# Mutations in a minibinder against an RNA polymerase sigma-70 factor

The target is an RNA polymerase sigma-70 factor from Chitinophagaceae.

Target sequence: MSYFKDEDAYRKLFYHYYPILLNFCTTILNNNEDAEEVVSEVMLKVWTLGENLNQVENLTVYLLKAARNKAYDALRKKSREVTTITISDNIEEYIVDKNSPESLYSGVELSQYIEKTIRALPTQAQLVYRLVREQGLAYKQVTDVLGISLNTAETHMRLALKKIRSALNAYLAEKK

Starting binder sequence: SSPEEIEEINKRAREEIDVLKEEIKEPIKEYKESGDFSAKATRETKRSVAGFETVIDLLEAFIADNQ

Predicted structure:
Amino acid sequence: MSYFKDEDAYRKLFYHYYPILLNFCTTILNNNEDAEEVVSEVMLKVWTLGENLNQVENLTVYLLKAARNKAYDALRKKSREVTTITISDNIEEYIVDKNSPESLYSGVELSQYIEKTIRALPTQAQLVYRLVREQGLAYKQVTDVLGISLNTAETHMRLALKKIRSALNAYLAEKK
Amino acid sequence: SSPEEIEEINKRAREEIDVLKEEIKEPIKEYKESGDFSAKATRETKRSVAGFETVIDLLEAFIADNQ
């Protein structure tokens, strides 16, 4: 039973949170279809809560924690189903963005290069980086969302920034 | 790395910042001139601008770390 009085209010929350939660869950699960399933379940919870969402102190943190828990449950379920894991790099095709025009701007090239660097980070470092830089969370909130210590969150952030700095140095050293 | 190499890299970083600051003006101008101020168009413009601003911030931090 939904407590939403206004479907337009739910639609606005959906458009805002769906991409945030999808990126977060995809980073954890490394599988877009699994991430979509988890996020759909989280957004169903938002629908069910309706106006009770006003009782939540920080909706972003609440939803990210819910998404994290469901994503980790999905990972644990997959681990129990596989007795021998042969990780194959048989994903020979990356998703090509068919809507991206060929870039004529240096800024688009560098932005894409940095995004690739971020996506290549270890999972925890990528999550910490994006929560702090993209979602604006304080480290205390990041520790709450991810279930890690403050020292661990800070260490992951330093790792992420070190990798990005190395990528920037390499890009600039080769640029002529 | 020698001080001369660091200065050259920082110069390239500052030049890239200048390019990005100029390039960021185009999506803003296109948005204002489009007449389309829908939530979708506004969101897409904000995402593009934030992408450039993020890279500028990273380059500024890079330069600061080298000094």

All structures and outcomes described here are computational predictions, not measurements.

1. A13Y+T54E on the binder leaves predicted binding about level with the starting design. Binder A13 only grazes target L172, whereas tyrosine rests against it and hydrogen-bonds to target N169. The new E54 turns a marginal contact with target Y129 into a hydrogen bond. However, binder I9 loses target L172 and A173, and binder R12 loses its bond to the A173 backbone, so gains and losses may cancel. The starting design remains the parent.

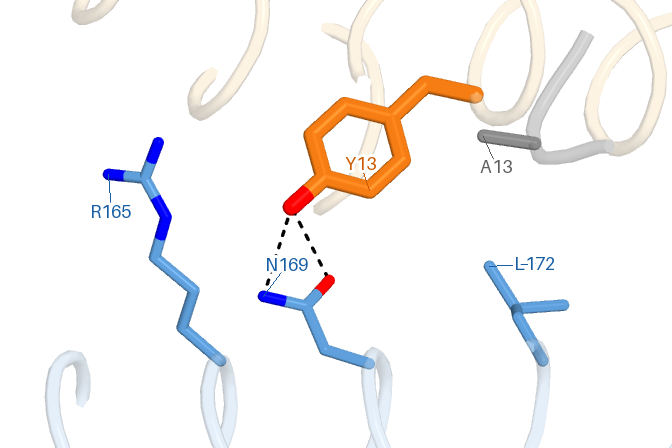
A13Y beside target R165, N169 and L172, with the old side chain gray, the new one orange and target residues blue. Throughout, dashed lines are the polar contacts of just the one model drawn; some don't hold up in repeat predictions, and the text doesn't count them.

2. With E16L+E23I, predicted affinity worsens sharply. In the parent, E16 hydrogen-bonds to target S106, and binder E23 bonds to the backbone of target S106 and G107. Neither hydrocarbon side chain can make such bonds, which may be why the variant has no reliable placement on the target. The effects of the two mutations cannot be separated, and both are dropped.

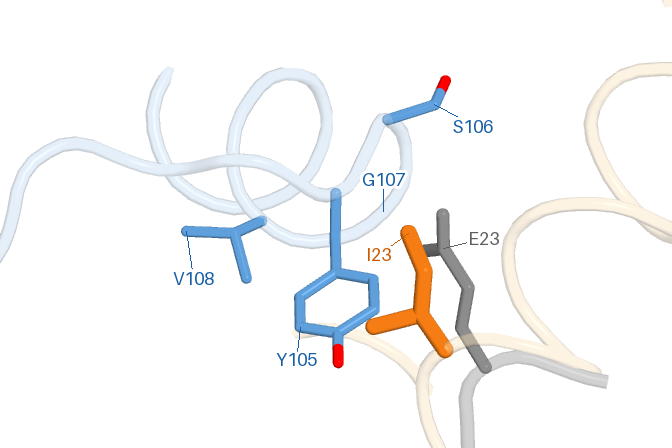
E23I laid onto the parent's pose, with target Y105, S106, G107 and V108.

3. If the binder carries P27I, it is predicted to bind more strongly. Neither residue contacts the target steadily, so the benefit may come from removing a proline from the first helix. Binder F52 gains contact with target S111, and binder L59 with target L110, while binder L20 and E23 lose interactions with target G107. This variant becomes the parent.

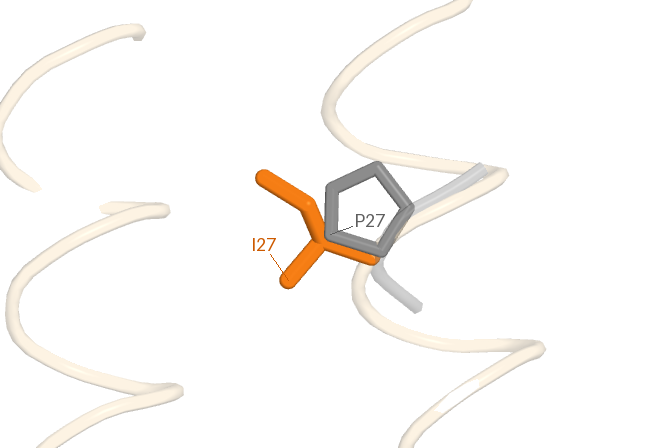
P27I, with no target residue near enough to be drawn.

4. According to the model, R43E probably lowers affinity a great deal. The parent's arginine, in the second helix, lies against target Y15, and with glutamate no dependable complex emerges. The mutation shortens the side chain and reverses its charge, but the contacts do not establish why this parent tolerates it so poorly. The parent is unchanged.

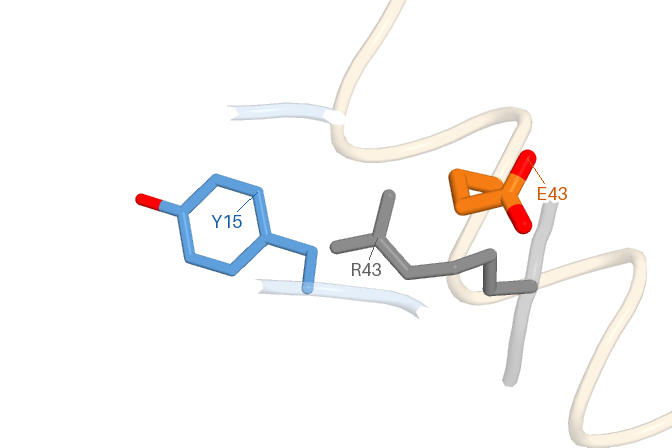
R43E superimposed on the parent's pose, beside target Y15.

5. Should R12P be adopted, the target is expected to be held far more weakly. Binder R12 hydrogen-bonds to the backbone of target L172, A173 and K175, where a target helix ends. Proline cannot donate these bonds and may also distort the binder's first helix. The binder shifts, making new contacts with target Y18, P19 and N23 that apparently do not compensate. R12 stays.

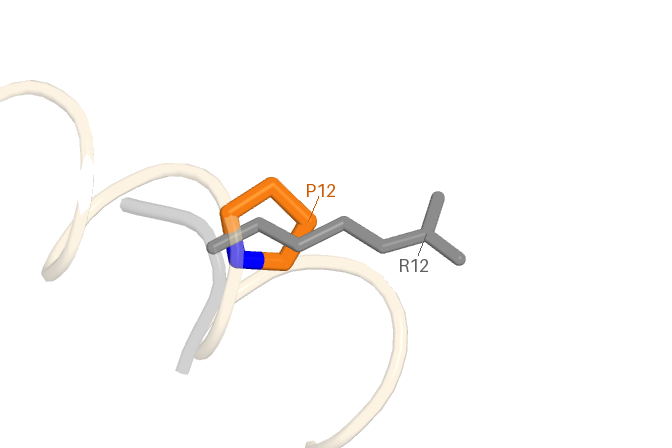
R12P with the parent laid onto the new pose and no target residue close enough to show.

6. V55L on the binder raises predicted binding above the parent's. Valine sits against target L110 and S111, and the longer leucine keeps both while reaching target G107, which suggests that it fills this patch more completely. Binder E16 and E23 also gain hydrogen bonds to target S106, although the contacts that binder F52 and L59 acquired in variant 3 fade. V55L is carried forward.

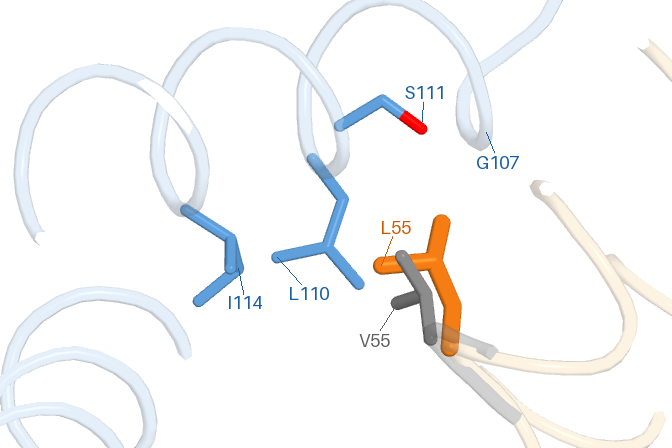
V55L among target G107, L110, S111 and I114.

7. With G51K, computed affinity is roughly maintained. Glycine has no stable contact with the target, and lysine merely brushes target S111, while binder L59 settles against target L168. There seems to be room for a long, charged side chain here, but no strong partner for it. The parent is retained.

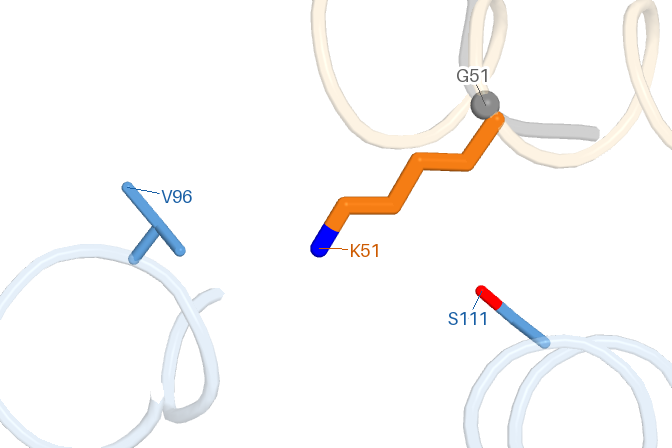
G51K near target V96 and S111.

8. If the binder is mutated by E16G, it is predicted to bind much less strongly. The glutamate hydrogen-bonds to target S106 and forms a salt bridge with target K175, whereas glycine only skims target Y105. Binder E15 and V19 come against Y105, but binder E23 loses its hold on both Y105 and S106. The carboxylate probably helps position the first helix, which glycine may also loosen. E16 is kept.

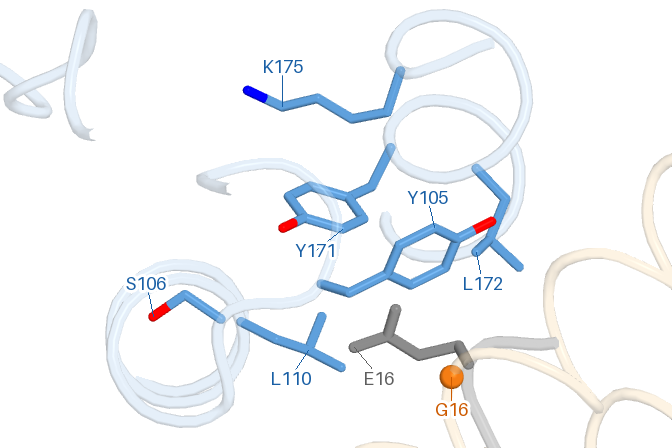
E16G with target Y105, S106, L110, Y171, L172 and K175.

9. The model indicates that L58D probably reduces affinity severely. Binder L58 makes a hydrophobic contact with target I164, and the aspartate variant finds no convincing binding mode. A likely reason is that a short, charged side chain gives up this contact and is costly to strip of water beside a nonpolar surface. The mutation is discarded.

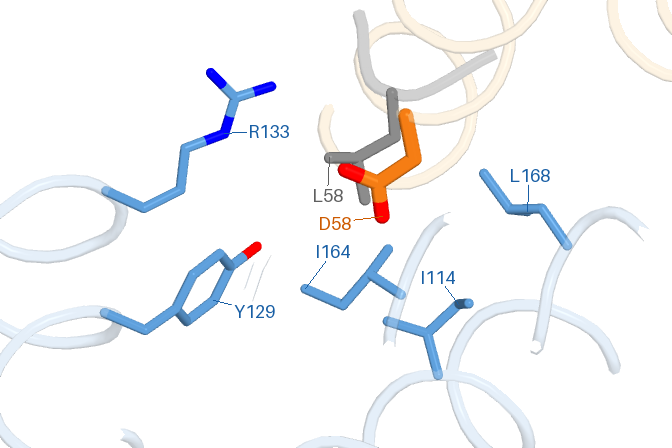
L58D laid onto the parent's pose, with target I114, Y129, R133, I164 and L168.

10. Should L59P be introduced, the modelled hold on the target is far weaker. Binder L59 lies only lightly against target L110, L168 and L172. Proline keeps no lasting contact, and the binder takes a different pose. The lost contacts seem too slight to explain this, so disruption of the second helix or its packing is a plausible cause. The parent stands.

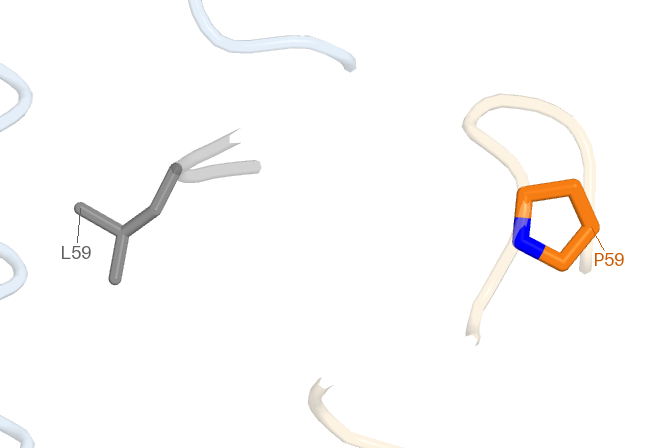
L59P with the parent overlaid on the new pose and no target residue within drawing range.

11. E23W on the binder sends predicted binding far below the parent's. Glutamate lies along target Y105 and S106 and hydrogen-bonds to the backbone of target S106 and G107. Tryptophan exchanges these for contact with target V108, and binder E26 and I27 both lose Y105. A carboxylate suits the exposed backbone amides at the start of a helix, and hydrophobic bulk appears to be no substitute. E23 remains.

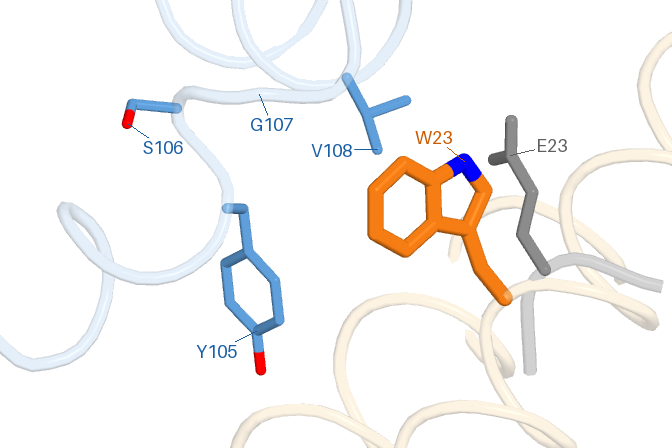
E23W beside target Y105, S106, G107 and V108.

12. With I27F, predicted affinity deteriorates greatly. In the current parent, I27 rests on target Y105, but phenylalanine finds no consistent partner. Binder E16 also loses its hydrogen bond to target S106, and binder E23 and F52 lose interactions with target G107. The larger ring may unsettle the fit of this whole region, and it is not adopted.

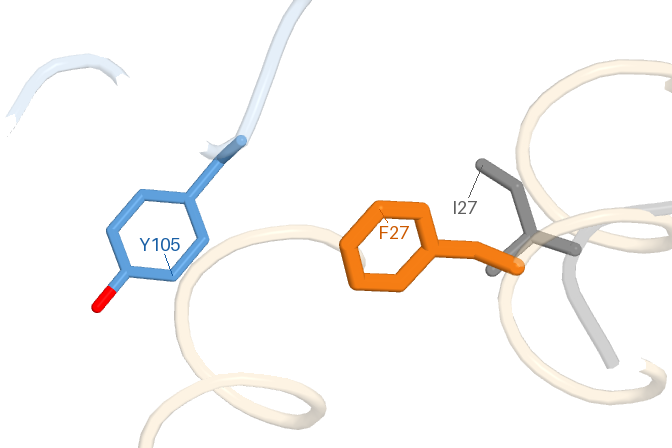
I27F next to target Y105.

13. If the binder takes L59V, it is expected to bind far less strongly. Although leucine only grazes target L110, L168 and L172, the valine variant cannot be placed with confidence. Valine is shorter and, with its branch close to the backbone, less suited to a helix. Together with L59P, this suggests that leucine supports the binder's own structure. L59 is retained.

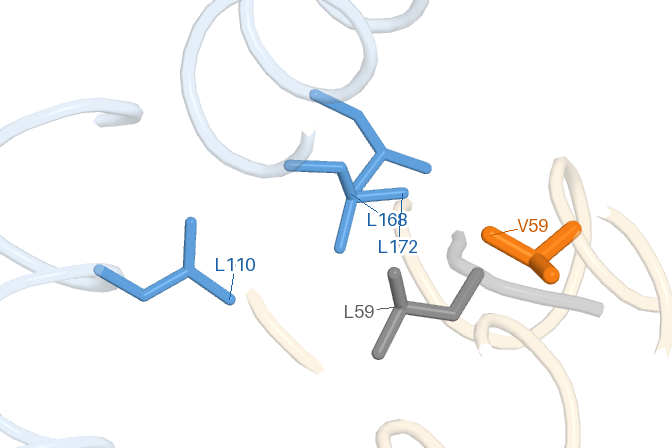
L59V with target L110, L168 and L172.

14. According to the model, R43E+G51K probably boosts affinity. Like the arginine, binder E43 contacts target Y15, but it also touches and hydrogen-bonds to target H16. Binder K51 just reaches target K98 and S111. Binder A39 now meets target R11 and K12, and binder K40 meets Y15, extending the interface. G51K alone was neutral, and R43E alone was strongly unfavorable before V55L, so the glutamate may depend on K51, L55 or both. The double mutant becomes the parent.

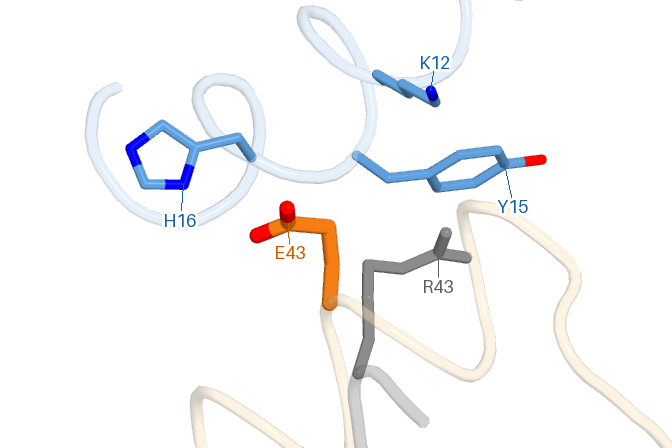
R43E beside target K12, Y15 and H16.

15. Should N66W be adopted, the target is predicted to be held much more loosely. Binder N66, near the end of the second helix, hydrogen-bonds to target R165. Tryptophan makes no steady contact, and the binder sits in a different pose. A small polar side chain appears to suit this arginine better than a bulky ring does. N66 stays.

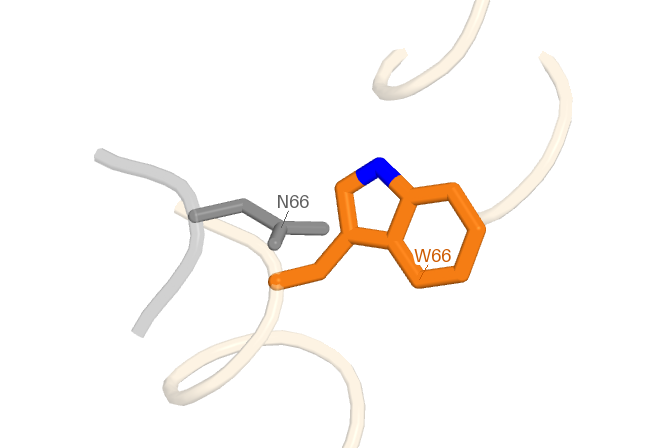
N66W with the parent laid onto the new pose and no target residue near enough to appear.

16. A39P+A50K on the binder leaves computed binding essentially flat. Proline keeps the alanine's contacts with target R11 and K12 and adds target D8. Binder A50 has no regular partner, whereas lysine hydrogen-bonds to the backbone of target E134. Proline may be tolerated because it lies near the start of its helix, but the added contacts bring no clear benefit. Neither mutation is kept.

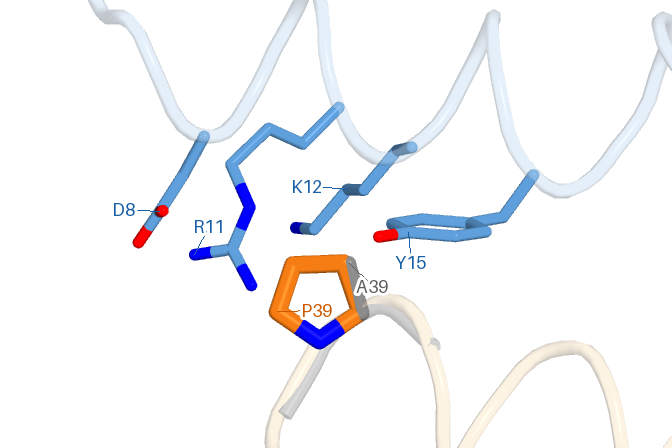
A39P with target D8, R11, K12 and Y15.

17. With A50K alone, predicted affinity is about the same as the parent's. Where alanine makes no stable contact, lysine now only brushes target R133 and E134, without the hydrogen bond seen in variant 16. The flexible side chain probably stays largely in solvent, and the parent is unchanged.

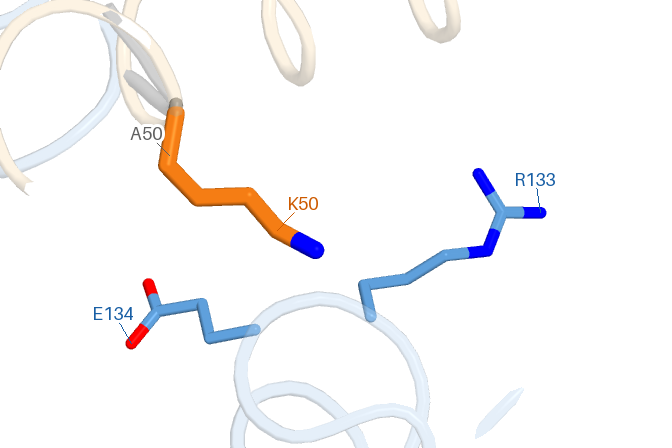
A50K near target R133 and E134.

18. By the model's estimate, L58S probably weakens affinity drastically. The parent's leucine presses against target I164, and the serine variant has no trustworthy pose. Since neutral serine fares poorly, as aspartate does, the loss of hydrophobic bulk is a likelier explanation than charge alone. L58 is kept.

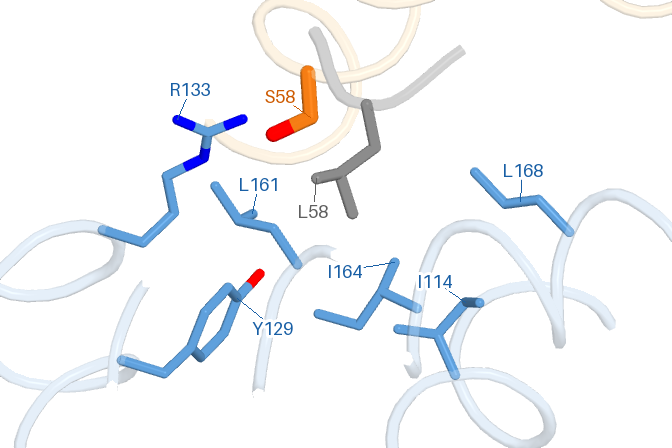
L58S laid onto the parent's pose, with target I114, Y129, R133, L161, I164 and L168.

The best design overall is variant 14, which carries P27I+R43E+G51K+V55L. It is predicted to bind far better than the starting design, and its interface is modelled with confidence.

Final binder sequence: SSPEEIEEINKRAREEIDVLKEEIKEIIKEYKESGDFSAKATEETKRSVAKFETLIDLLEAFIADNQ

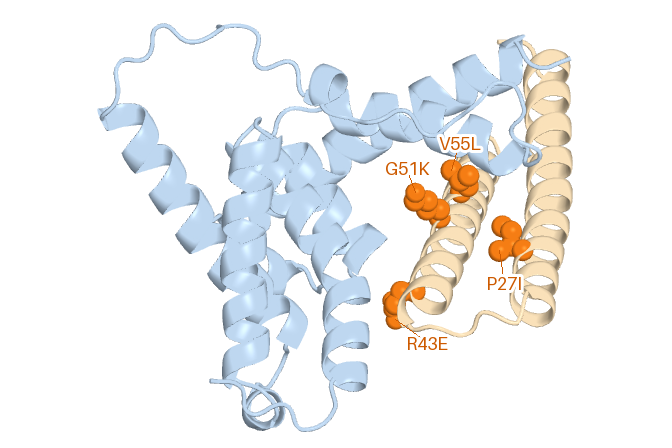
The whole final complex, with the target pale blue, the binder pale orange and the side chains that differ from the start as orange spheres.

On the binder's first helix, the predictions favor polar anchors: R12 for the target backbone at L172, A173 and K175, E16 for target S106 and K175, and E23 for the backbone of target S106 and G107. At binder position 27, beside target Y105, they prefer isoleucine to proline or phenylalanine.

On the second helix, they favor leucine at position 55 against target G107, L110, S111 and I114, at 58 against target I164, and at 59 despite its faint contacts. Binder F62, which is never varied, covers target R165, L168, N169 and L172, while binder D65 and N66 give R165 polar partners. Binder E43 reaches target Y15 and H16, but is favored only in the company of K51 and L55.

The changes predicted to cost most are proline at binder positions 12 and 59, valine at 59, a small polar residue at 58, loss of the carboxylate at 16 or 23, and large aromatic rings at 23, 27 or 66. Extra contacts from binder positions 13, 39, 50 and 54 bring no clear predicted gain in the combinations tried, so the predictions favor preserving the polar anchors and the leucine surface first.